Engineer: The target is DNA mismatch repair protein MutT from Chloroflexota, possibly just one domain of it: MSEKKYTKRHFTATGFLVNDVCVLLHWHEKVKAWLPLGGHIEENEDPVTAVLREIREESGIVANVFDSGSNFEFDNPLQITPPFTILIEDINDPIEGYHQHIDMIYICILDKSHNEKSEILPTGCLWVDIDSLRKKKPFLTPDGQLISPPDDVAIIASHAIKVVNGY

The starting nanobody, numbered sequentially like the target, is: QVQLQESGGGLVQPGGSLRLSCAASGSITDSDQVGWYRQAPGKQREPVAISKNRESTSYAEPVKGRFTISRDNAQNKVYLQMNSLKPEDTAVYYCWLQGFLNPRESWGQGTQVTVSS

The predicted pose of the binder on its target:
Amino acid sequence: MSEKKYTKRHFTATGFLVNDVCVLLHWHEKVKAWLPLGGHIEENEDPVTAVLREIREESGIVANVFDSGSNFEFDNPLQITPPFTILIEDINDPIEGYHQHIDMIYICILDKSHNEKSEILPTGCLWVDIDSLRKKKPFLTPDGQLISPPDDVAIIASHAIKVVNGY
Amino acid sequence: QVQLQESGGGLVQPGGSLRLSCAASGSITDSDQVGWYRQAPGKQREPVAISKNRESTSYAEPVKGRFTISRDNAQNKVYLQMNSLKPEDTAVYYCWLQGFLNPRESWGQGTQVTVSS
């Protein structure tokens, strides 16, 4: 990436939702890729609230952020879970033009007390296991193509699964 | 873990039809994803048709318009109607199931479909 004089940047939050040895991915119609769930951090929203909201909106699943670190116990200031990592992503949007996302990456897990058995995964969402990520297994898209997750998604998803399972 | 058993495979001529059936040992609910995969000799198992619910189905490009997945949750069965069969459809066909919050896949033992003159 060449040095930029000025670039518009938006904050986003992305969640790798892990369950057992799988991560939840969705087919992103505009990007044409299997991606983790996420979106823009809204005005007055912290990144934890944003990622959990996006997971709920895009999958119907109630999740929590996975926190393996030590927390300080303050009355004030309030501590929130830091992102697992932060990425800068180049975005070419046909309406908004070129810009970047400062993407706050969270590892997430199911909220075991709040999900109903009768809910249905939206079209284009699917659980992807760690072996499939490693083997670059393609998955059937809603429009009938066989497409593998991007390499960077597969790397981070595999790591997220390992972290949650204590590897 | 739900056990799955396929039936209805066999030998058929090109242009013919077969209907595969998959019986599940437990309940198939509207929240379950169900589908059919196939594996030709020397190839990897590939998805053929996936149903997320009654109105949300995906078909692999080579089978669009020829294959139809359906489910009967009351009978705990999944079906694959295969029409206009081609020699390229020759494979072992596997029934597949994955739950909404249970990401572990269930697979049948497979049923052979052979399309040959």

Analyst: Every structure, gain, loss and tie discussed here is estimated by computation, not measured.

Engineer: The first trial changes the binder by Ser56→Asn + Gln98→Glu. Ser56, in CDR2, hydrogen-bonds to target Thr123, and Gln98, in CDR3, rests against target Trp127. Any binding penalty?

Analyst: Yes, a large predicted penalty, with no reliable placement on the target. Asparagine may not fit the serine's bond, or glutamate's charge may be unwelcome beside tryptophan. The starting design remains the template, our best so far.

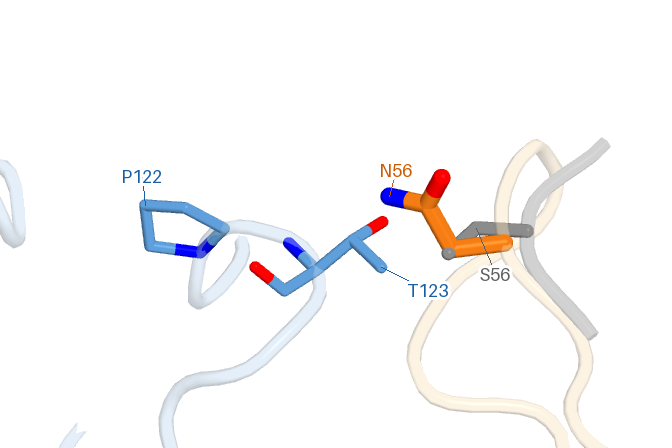
Ser56→Asn laid onto the template's pose near target Pro122 and Thr123, with the old side chain gray, the new orange and target residues blue. Dashes in these pictures mark polar contacts in a single prediction; a bond that most other predictions lack is treated as absent in the text.

Engineer: Next is Gln33→Leu + Arg104→Lys. Gln33, in CDR1, grazes target Leu121 and Cys125, while Arg104, in CDR3, forms a salt bridge with target Asp20. Does binding rise?

Analyst: No, predicted binding stays about flat, so neither change is kept. Leu33 makes only light contact and Lys104 loses the salt bridge. Binder Ser31 and Lys52 lose hydrogen bonds to the target backbone, while Gln98 gains one at Trp127, perhaps partly compensating.

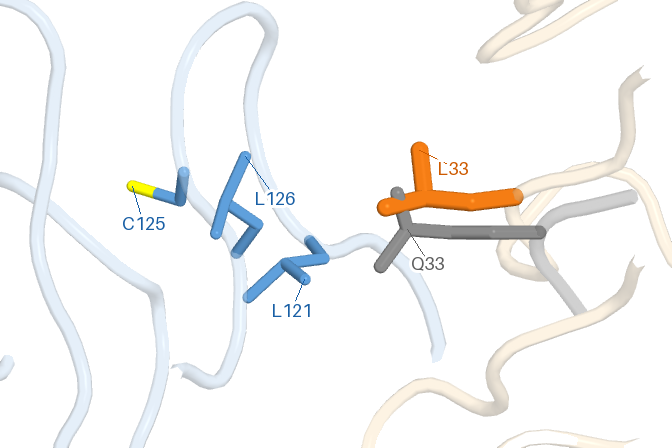
Gln33→Leu beside target Leu121, Cys125 and Leu126.

Engineer: In CDR3, Leu101 packs against target Ile61, Leu110 and Asn115, and its backbone bonds to Asn19. Pro103 sits on target Asn19, Cys22 and Trp127. How would Leu101→Ala + Pro103→Ala alter engagement?

Analyst: It sharply weakens predicted engagement, leaving no dependable pose. The alanines probably give up packing surface, and losing proline may also loosen the loop.

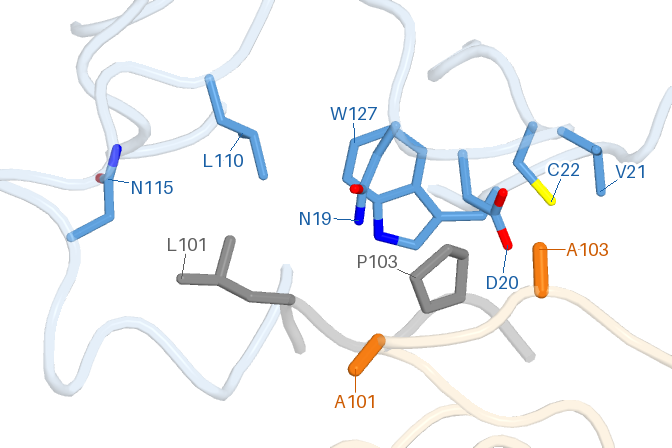
Leu101→Ala and Pro103→Ala near target Asn19, Cys22, Leu110 and Trp127.

Engineer: Take Ser31→Val + Phe100→Tyr + Leu101→Phe + Arg104→Gly. Ser31, in CDR1, bonds to target Lys117's backbone. Phe100, in CDR3, lies against target Ile61, Glu119, Ile120 and Leu121, with a backbone bond to Trp127. Leu101 and Arg104 have the contacts just described. Does this help or hurt?

Analyst: It hurts badly in the prediction, and the binder's position becomes uncertain. Larger aromatics could crowd the site, while glycine removes the charge facing target Asp20. No single change can be blamed.

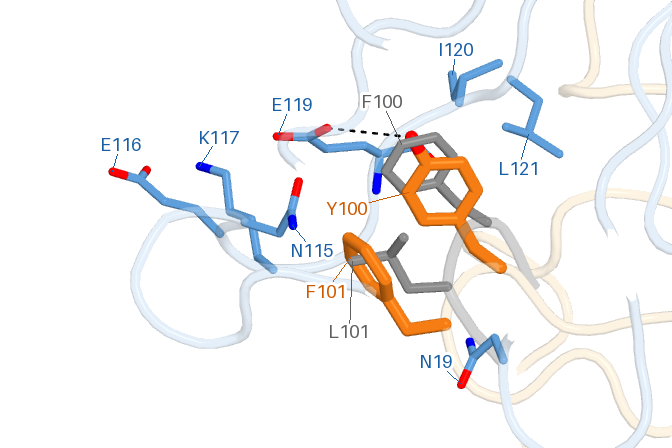
Phe100→Tyr and Leu101→Phe near target Asn19, Asn115, Glu119 and Leu121.

Engineer: Consider Asp30→Tyr + Ser31→Glu + Ser56→Arg + Tyr59→Asp. Asp30 brushes target Ile120, the serines bond to target Lys117 and Thr123 respectively, and Tyr59, in CDR2, skims target Leu140 and Gly144. Which way does affinity shift?

Analyst: Downward; predicted affinity drops, and no trustworthy pose emerges. Long, charged side chains may be poor substitutes for serines making short hydrogen bonds.

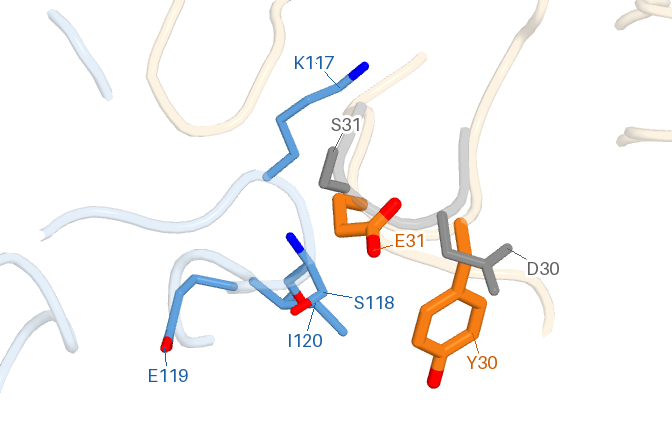
Ser31→Glu and Asp30→Tyr beside the target stretch from Lys117 to Ile120.

Engineer: In CDR2, Asn53 just reaches target Ile120, and Ser58 lies against target Leu140 and Pro142. Any binding penalty from Asn53→Leu + Ser58→Phe?

Analyst: Yes, a heavy one is predicted, without a credible pose. Those target residues are nonpolar, but a phenyl ring may be too big for the space serine occupies. Leu53 could also contribute.

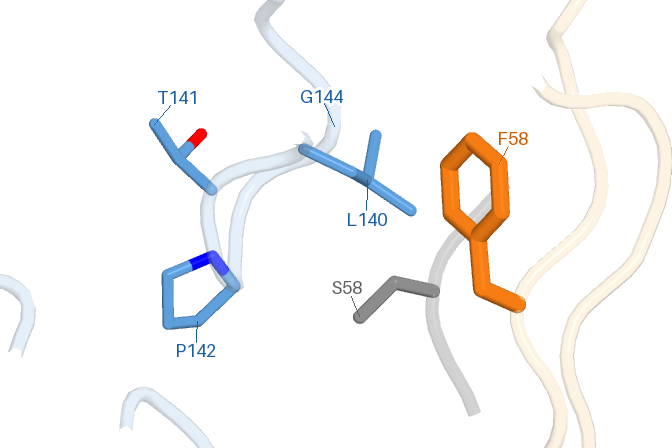
Ser58→Phe near target Leu140, Thr141, Pro142 and Gly144.

Engineer: Now Ser58→Val + Leu101→His. Ser58 meets target Leu140 and Pro142, while Leu101 meets target Ile61, Leu110, Asn115 and Asn19. Does binding rise?

Analyst: Yes, predicted binding rises, and this becomes the template. Val58 packs against the same pair, plausibly a better match because it is compact and nonpolar. His101 only grazes target Asn19, Asn115 and Lys117. Binder Phe100 gains a backbone bond to Asn19 and Pro103 reaches Asp20, though Ser31 loses its bond and Phe100 leaves Ile120. Either change could carry the gain.

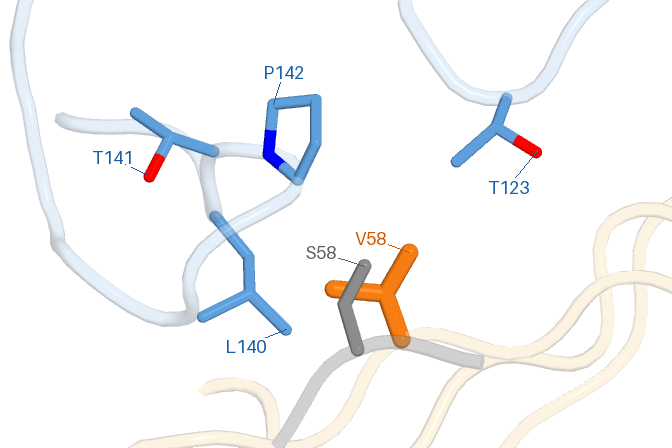
Ser58→Val beside target Leu140, Thr141 and Pro142.

Engineer: Ser31 now only brushes target Glu119 and Ile120. Phe100 packs against target Ile61, Glu119, Leu121 and Trp127, and its backbone bonds to Asn19 and Trp127. How would Ser31→Ala + Phe100→Ile alter engagement?

Analyst: Modelled engagement weakens greatly, and the pose is unresolved. With Ser31 so lightly involved, I suspect isoleucine, whose branched shape may not fill the space a flat ring does.

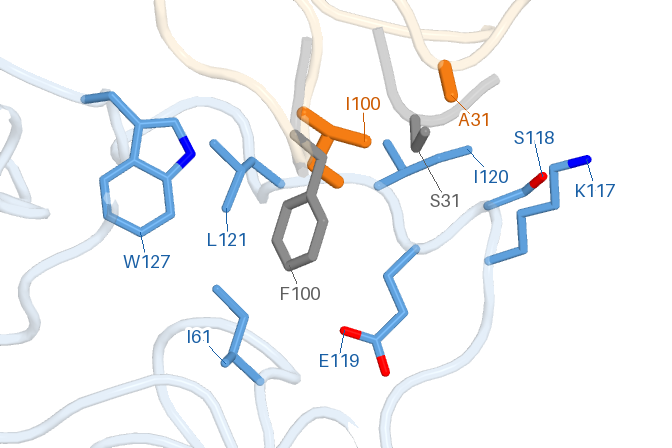
Phe100→Ile and Ser31→Ala near target Ile61, Glu119, Leu121 and Trp127.

Engineer: What about Ser31→Gln + Asn53→Tyr + Phe100→Ile + Pro103→Met? Ser31 and Phe100 sit as before, Asn53 now rests on target Ile120, and Pro103 on target Asn19, Asp20, Cys22 and Trp127. Help or hurt?

Analyst: It is predicted to hurt severely, with no convincing placement. Losing both the aromatic ring and the rigid proline probably disrupts CDR3's fit, though the other changes may matter too.

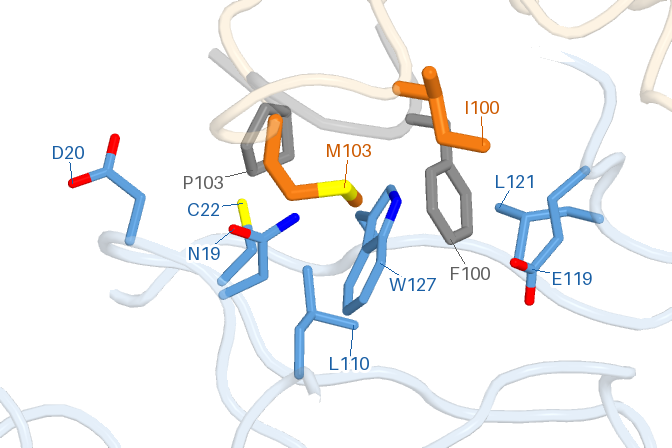
Pro103→Met and Phe100→Ile laid onto the template's pose near target Asn19, Cys22, Leu121 and Trp127.

Engineer: Val58 packs against target Leu140 and Pro142, and Tyr59 skims target Leu140 and Gly144. Predict how Val58→Ser + Tyr59→Arg shifts affinity.

Analyst: Downward; predicted affinity drops steeply. Ser58 keeps Leu140 but loses Pro142, and Arg59 stays peripheral. Binder Gln98 gains a bond to target Trp127's backbone, yet the template stands. This fits a preference for valine at 58, although arginine's charge could share the blame.

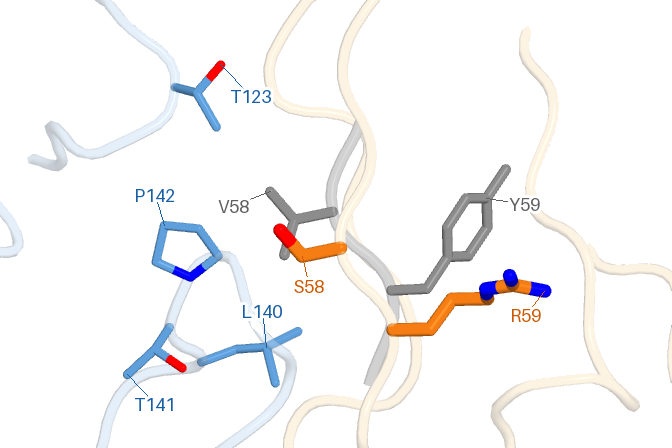
Val58→Ser and Tyr59→Arg near target Thr123, Leu140 and Pro142.

Engineer: Next, Asp30→Tyr + Tyr59→Met + Gln98→Thr + Glu105→Gly. Asp30 and Tyr59 lightly touch target Ile120 and Leu140/Gly144 respectively, Gln98 leans on target Trp127, and Glu105, in CDR3, sits near the like-charged target Asp129. Any binding penalty?

Analyst: Yes, a large computed penalty, and no reliable pose. Any relief from removing the repulsion seems outweighed, perhaps because threonine is too short to cover Trp127 or glycine loosens the loop.

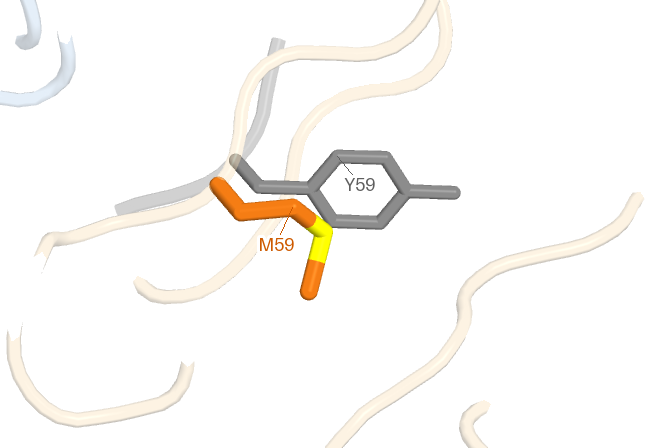
Tyr59→Met, with no target residue close enough to be drawn.

Engineer: Ser31 grazes target Glu119 and Ile120. Arg104 packs against target Asp20 and Val21 and forms its salt bridge with Asp20. Does binding rise after Ser31→Asn + Arg104→Pro?

Analyst: No, predicted binding falls a long way, and the placement is doubtful. The lysine variant lost that bridge at little overall cost, so losing the charge altogether, or a second proline distorting the loop, seems likelier. Asn31 isn't cleared either.

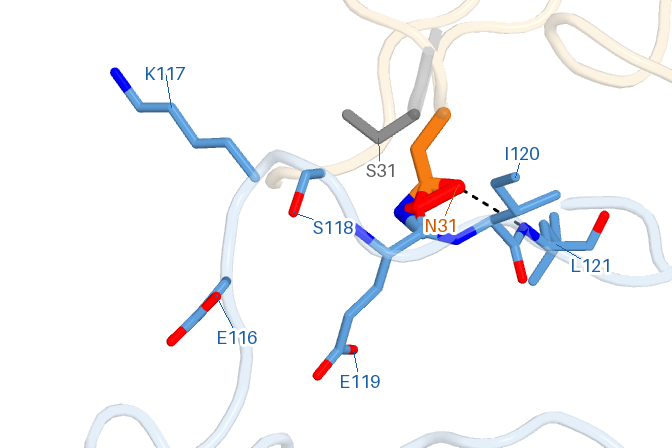
Ser31→Asn beside the target stretch from Glu116 to Leu121.

Engineer: Phe100 sits among target Ile61, Glu119, Leu121 and Trp127, while Asn102, also in CDR3, just brushes target Asp20. How would Phe100→His + Asn102→Tyr alter engagement?

Analyst: It substantially weakens predicted engagement, with no settled pose. Histidine keeps a ring, but a smaller, more polar one that may suit these largely nonpolar neighbours poorly. Tyrosine's bulk could also interfere.

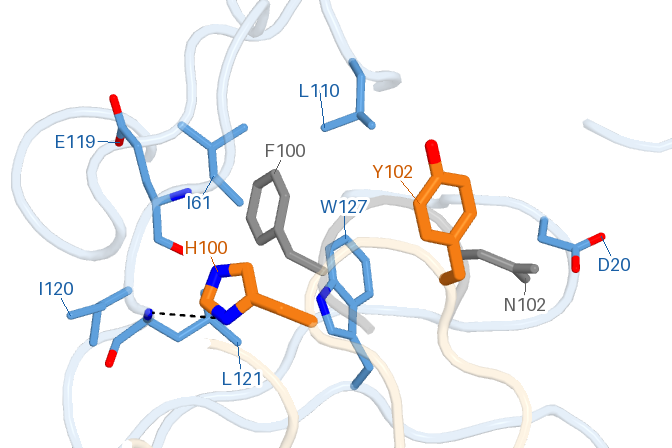
Phe100→His and Asn102→Tyr near target Asp20, Ile61, Leu121 and Trp127.

Engineer: In CDR2, take Lys52→Gln + Asn53→Thr + Glu55→Asp + Tyr59→Ala. Lys52 lies against target Thr123 and bonds to Cys125's backbone. Asn53 rests on target Ile120, Glu55 has no lasting contact, and Tyr59 skims target Leu140 and Gly144. Help or hurt?

Analyst: It helps in the prediction, and all four enter the template. Gln52 stays against Thr123 and bonds to target Gly124's backbone, Thr53 keeps Ile120, Asp55 makes no stable contact, and Ala59 remains peripheral. Binder Gln98 gains a bond to Trp127's backbone, while Pro103 leaves Asp20. Glutamine may serve by donating a hydrogen bond without burying a charge, but the contacts don't clearly explain the gain.

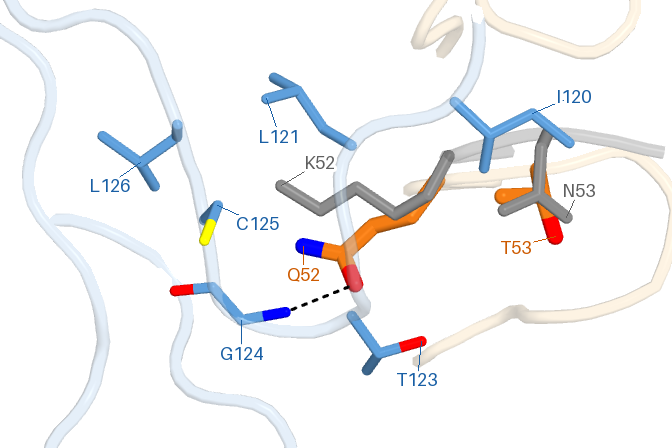
Lys52→Gln and Asn53→Thr near target Ile120, Thr123, Gly124 and Cys125.

Engineer: Consider Thr53→Ile + Pro103→Leu + Arg104→His + Glu105→Lys. Thr53 touches target Ile120, Pro103 target Asn19, Cys22 and Trp127, and Arg104 target Asp20 and Val21. Glu105, still near target Asp129, now forms a salt bridge with target Lys137. Which way does affinity go?

Analyst: Downward; expected affinity drops sharply, and no dependable pose appears. Lysine might suit Asp129 but would repel Lys137, while the proline and the arginine's salt bridge are lost as well.

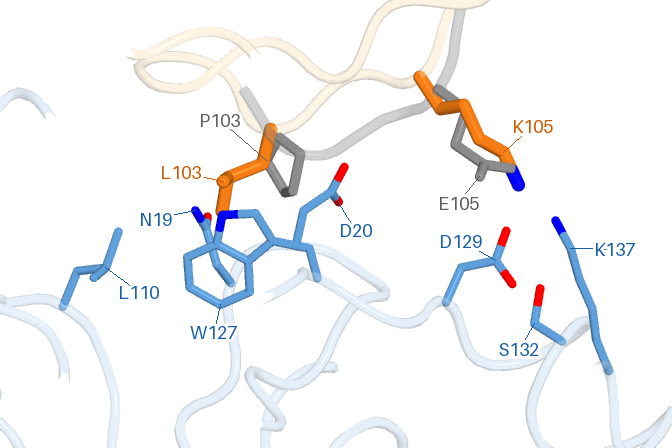
Pro103→Leu and Glu105→Lys laid onto the template's pose near target Asn19, Trp127, Asp129 and Lys137.

Engineer: Gln33 now bonds to target Cys125's backbone, and Thr57, in CDR2, has no persistent target contact. Any binding penalty from Gln33→Thr + Thr57→Pro?

Analyst: None; it's a predicted bonus, and both join the template. Neither new residue holds a contact with the target. Binder Ser31 gains packing on Ser118 and Pro103 regains Asp20, while Gln52 and Ser56 lose their hold on Thr123. The benefit looks indirect: perhaps proline stiffens CDR2, or the shorter threonine leaves Cys125 free for Gln52.

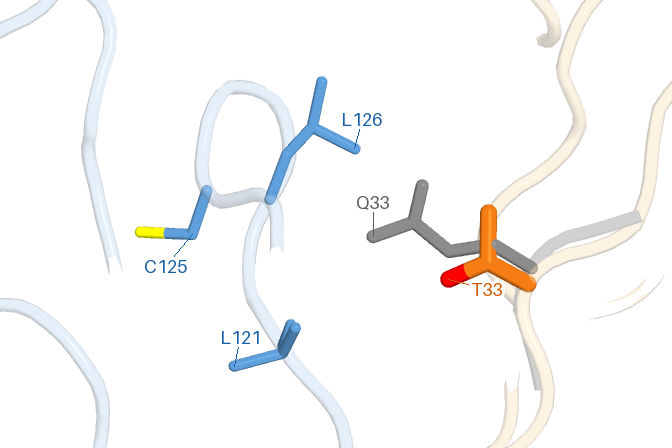
Gln33→Thr near target Leu121, Cys125 and Leu126.

Engineer: Gln52 now bonds to target Cys125's backbone, and Pro103 sits on target Asn19, Asp20, Cys22 and Trp127. Does binding rise after Gln52→Asn + Pro103→Leu?

Analyst: No, predicted binding falls markedly. Asn52 instead bonds to target Thr123 and Leu121's backbone and packs on Ile120, binder Arg54 reaches Pro122, and Leu103 keeps proline's partners. However, binder Asp30 leaves Ile120, Phe100 loses its bond to Asn19, and Glu105 its bridge to Lys137. The shorter amide or a looser CDR3 may shift the fit, so the new contacts don't make up for it.

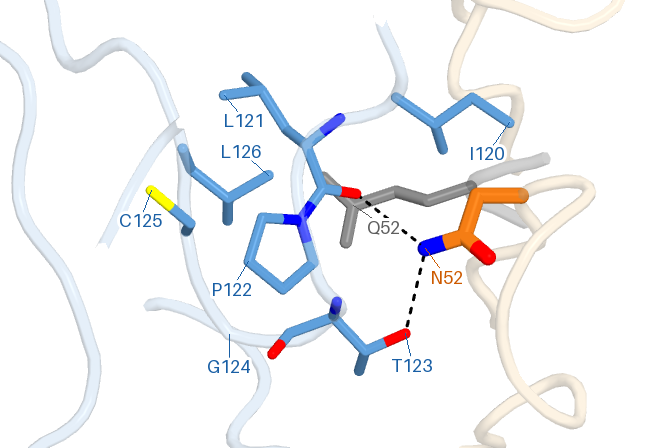
Gln52→Asn near target Ile120, Leu121, Thr123 and Cys125.

Engineer: Which design is best overall?

Analyst: The template carrying Gln33→Thr + Lys52→Gln + Asn53→Thr + Glu55→Asp + Thr57→Pro + Ser58→Val + Tyr59→Ala + Leu101→His. It is predicted to bind far better than the start, with a confidently modelled interface: QVQLQESGGGLVQPGGSLRLSCAASGSITDSDTVGWYRQAPGKQREPVAISQTRDSPVAAEPVKGRFTISRDNAQNKVYLQMNSLKPEDTAVYYCWLQGFHNPRESWGQGTQVTVSS

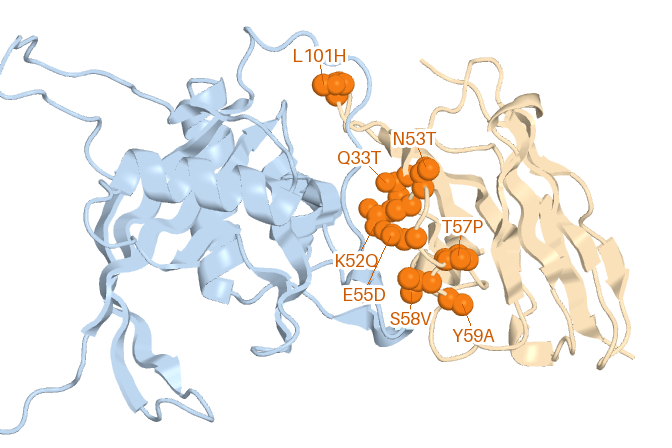
The whole final complex, with the target pale blue, the binder pale orange and side chains that differ from the start as orange spheres.

Engineer: What does this target want from a binder?

Analyst: The predictions favor a CDR3 with Phe100 against target Ile61, Glu119 and Leu121, its backbone bonded to Asn19 and Trp127, and rigid Pro103 against Asn19, Asp20, Cys22 and Trp127. Around them, binder Gln98 packs and bonds at Trp127, His101 bonds to Glu116's backbone, and Arg104 and Glu105 pair with the opposite charges of Asp20 and Lys137.

Target Leu140 and Pro142 appear to suit compact nonpolar Val58, with binder Ile50 and framework Pro47 also covering Leu140. Exposed target backbone suits polar partners: binder Gln52 at Cys125, Asp55 at Thr123, and framework Glu61 and Lys64 at Gly144 and Asp143. Binder Thr33, Pro57 and Ala59 belong to favored combinations despite little direct contact.

The predictions argue against replacing Phe100, Pro103 or Gln98, putting a bulky ring at 58, or removing the positive charge at 104. Every trial combines changes, so these preferences remain inferences.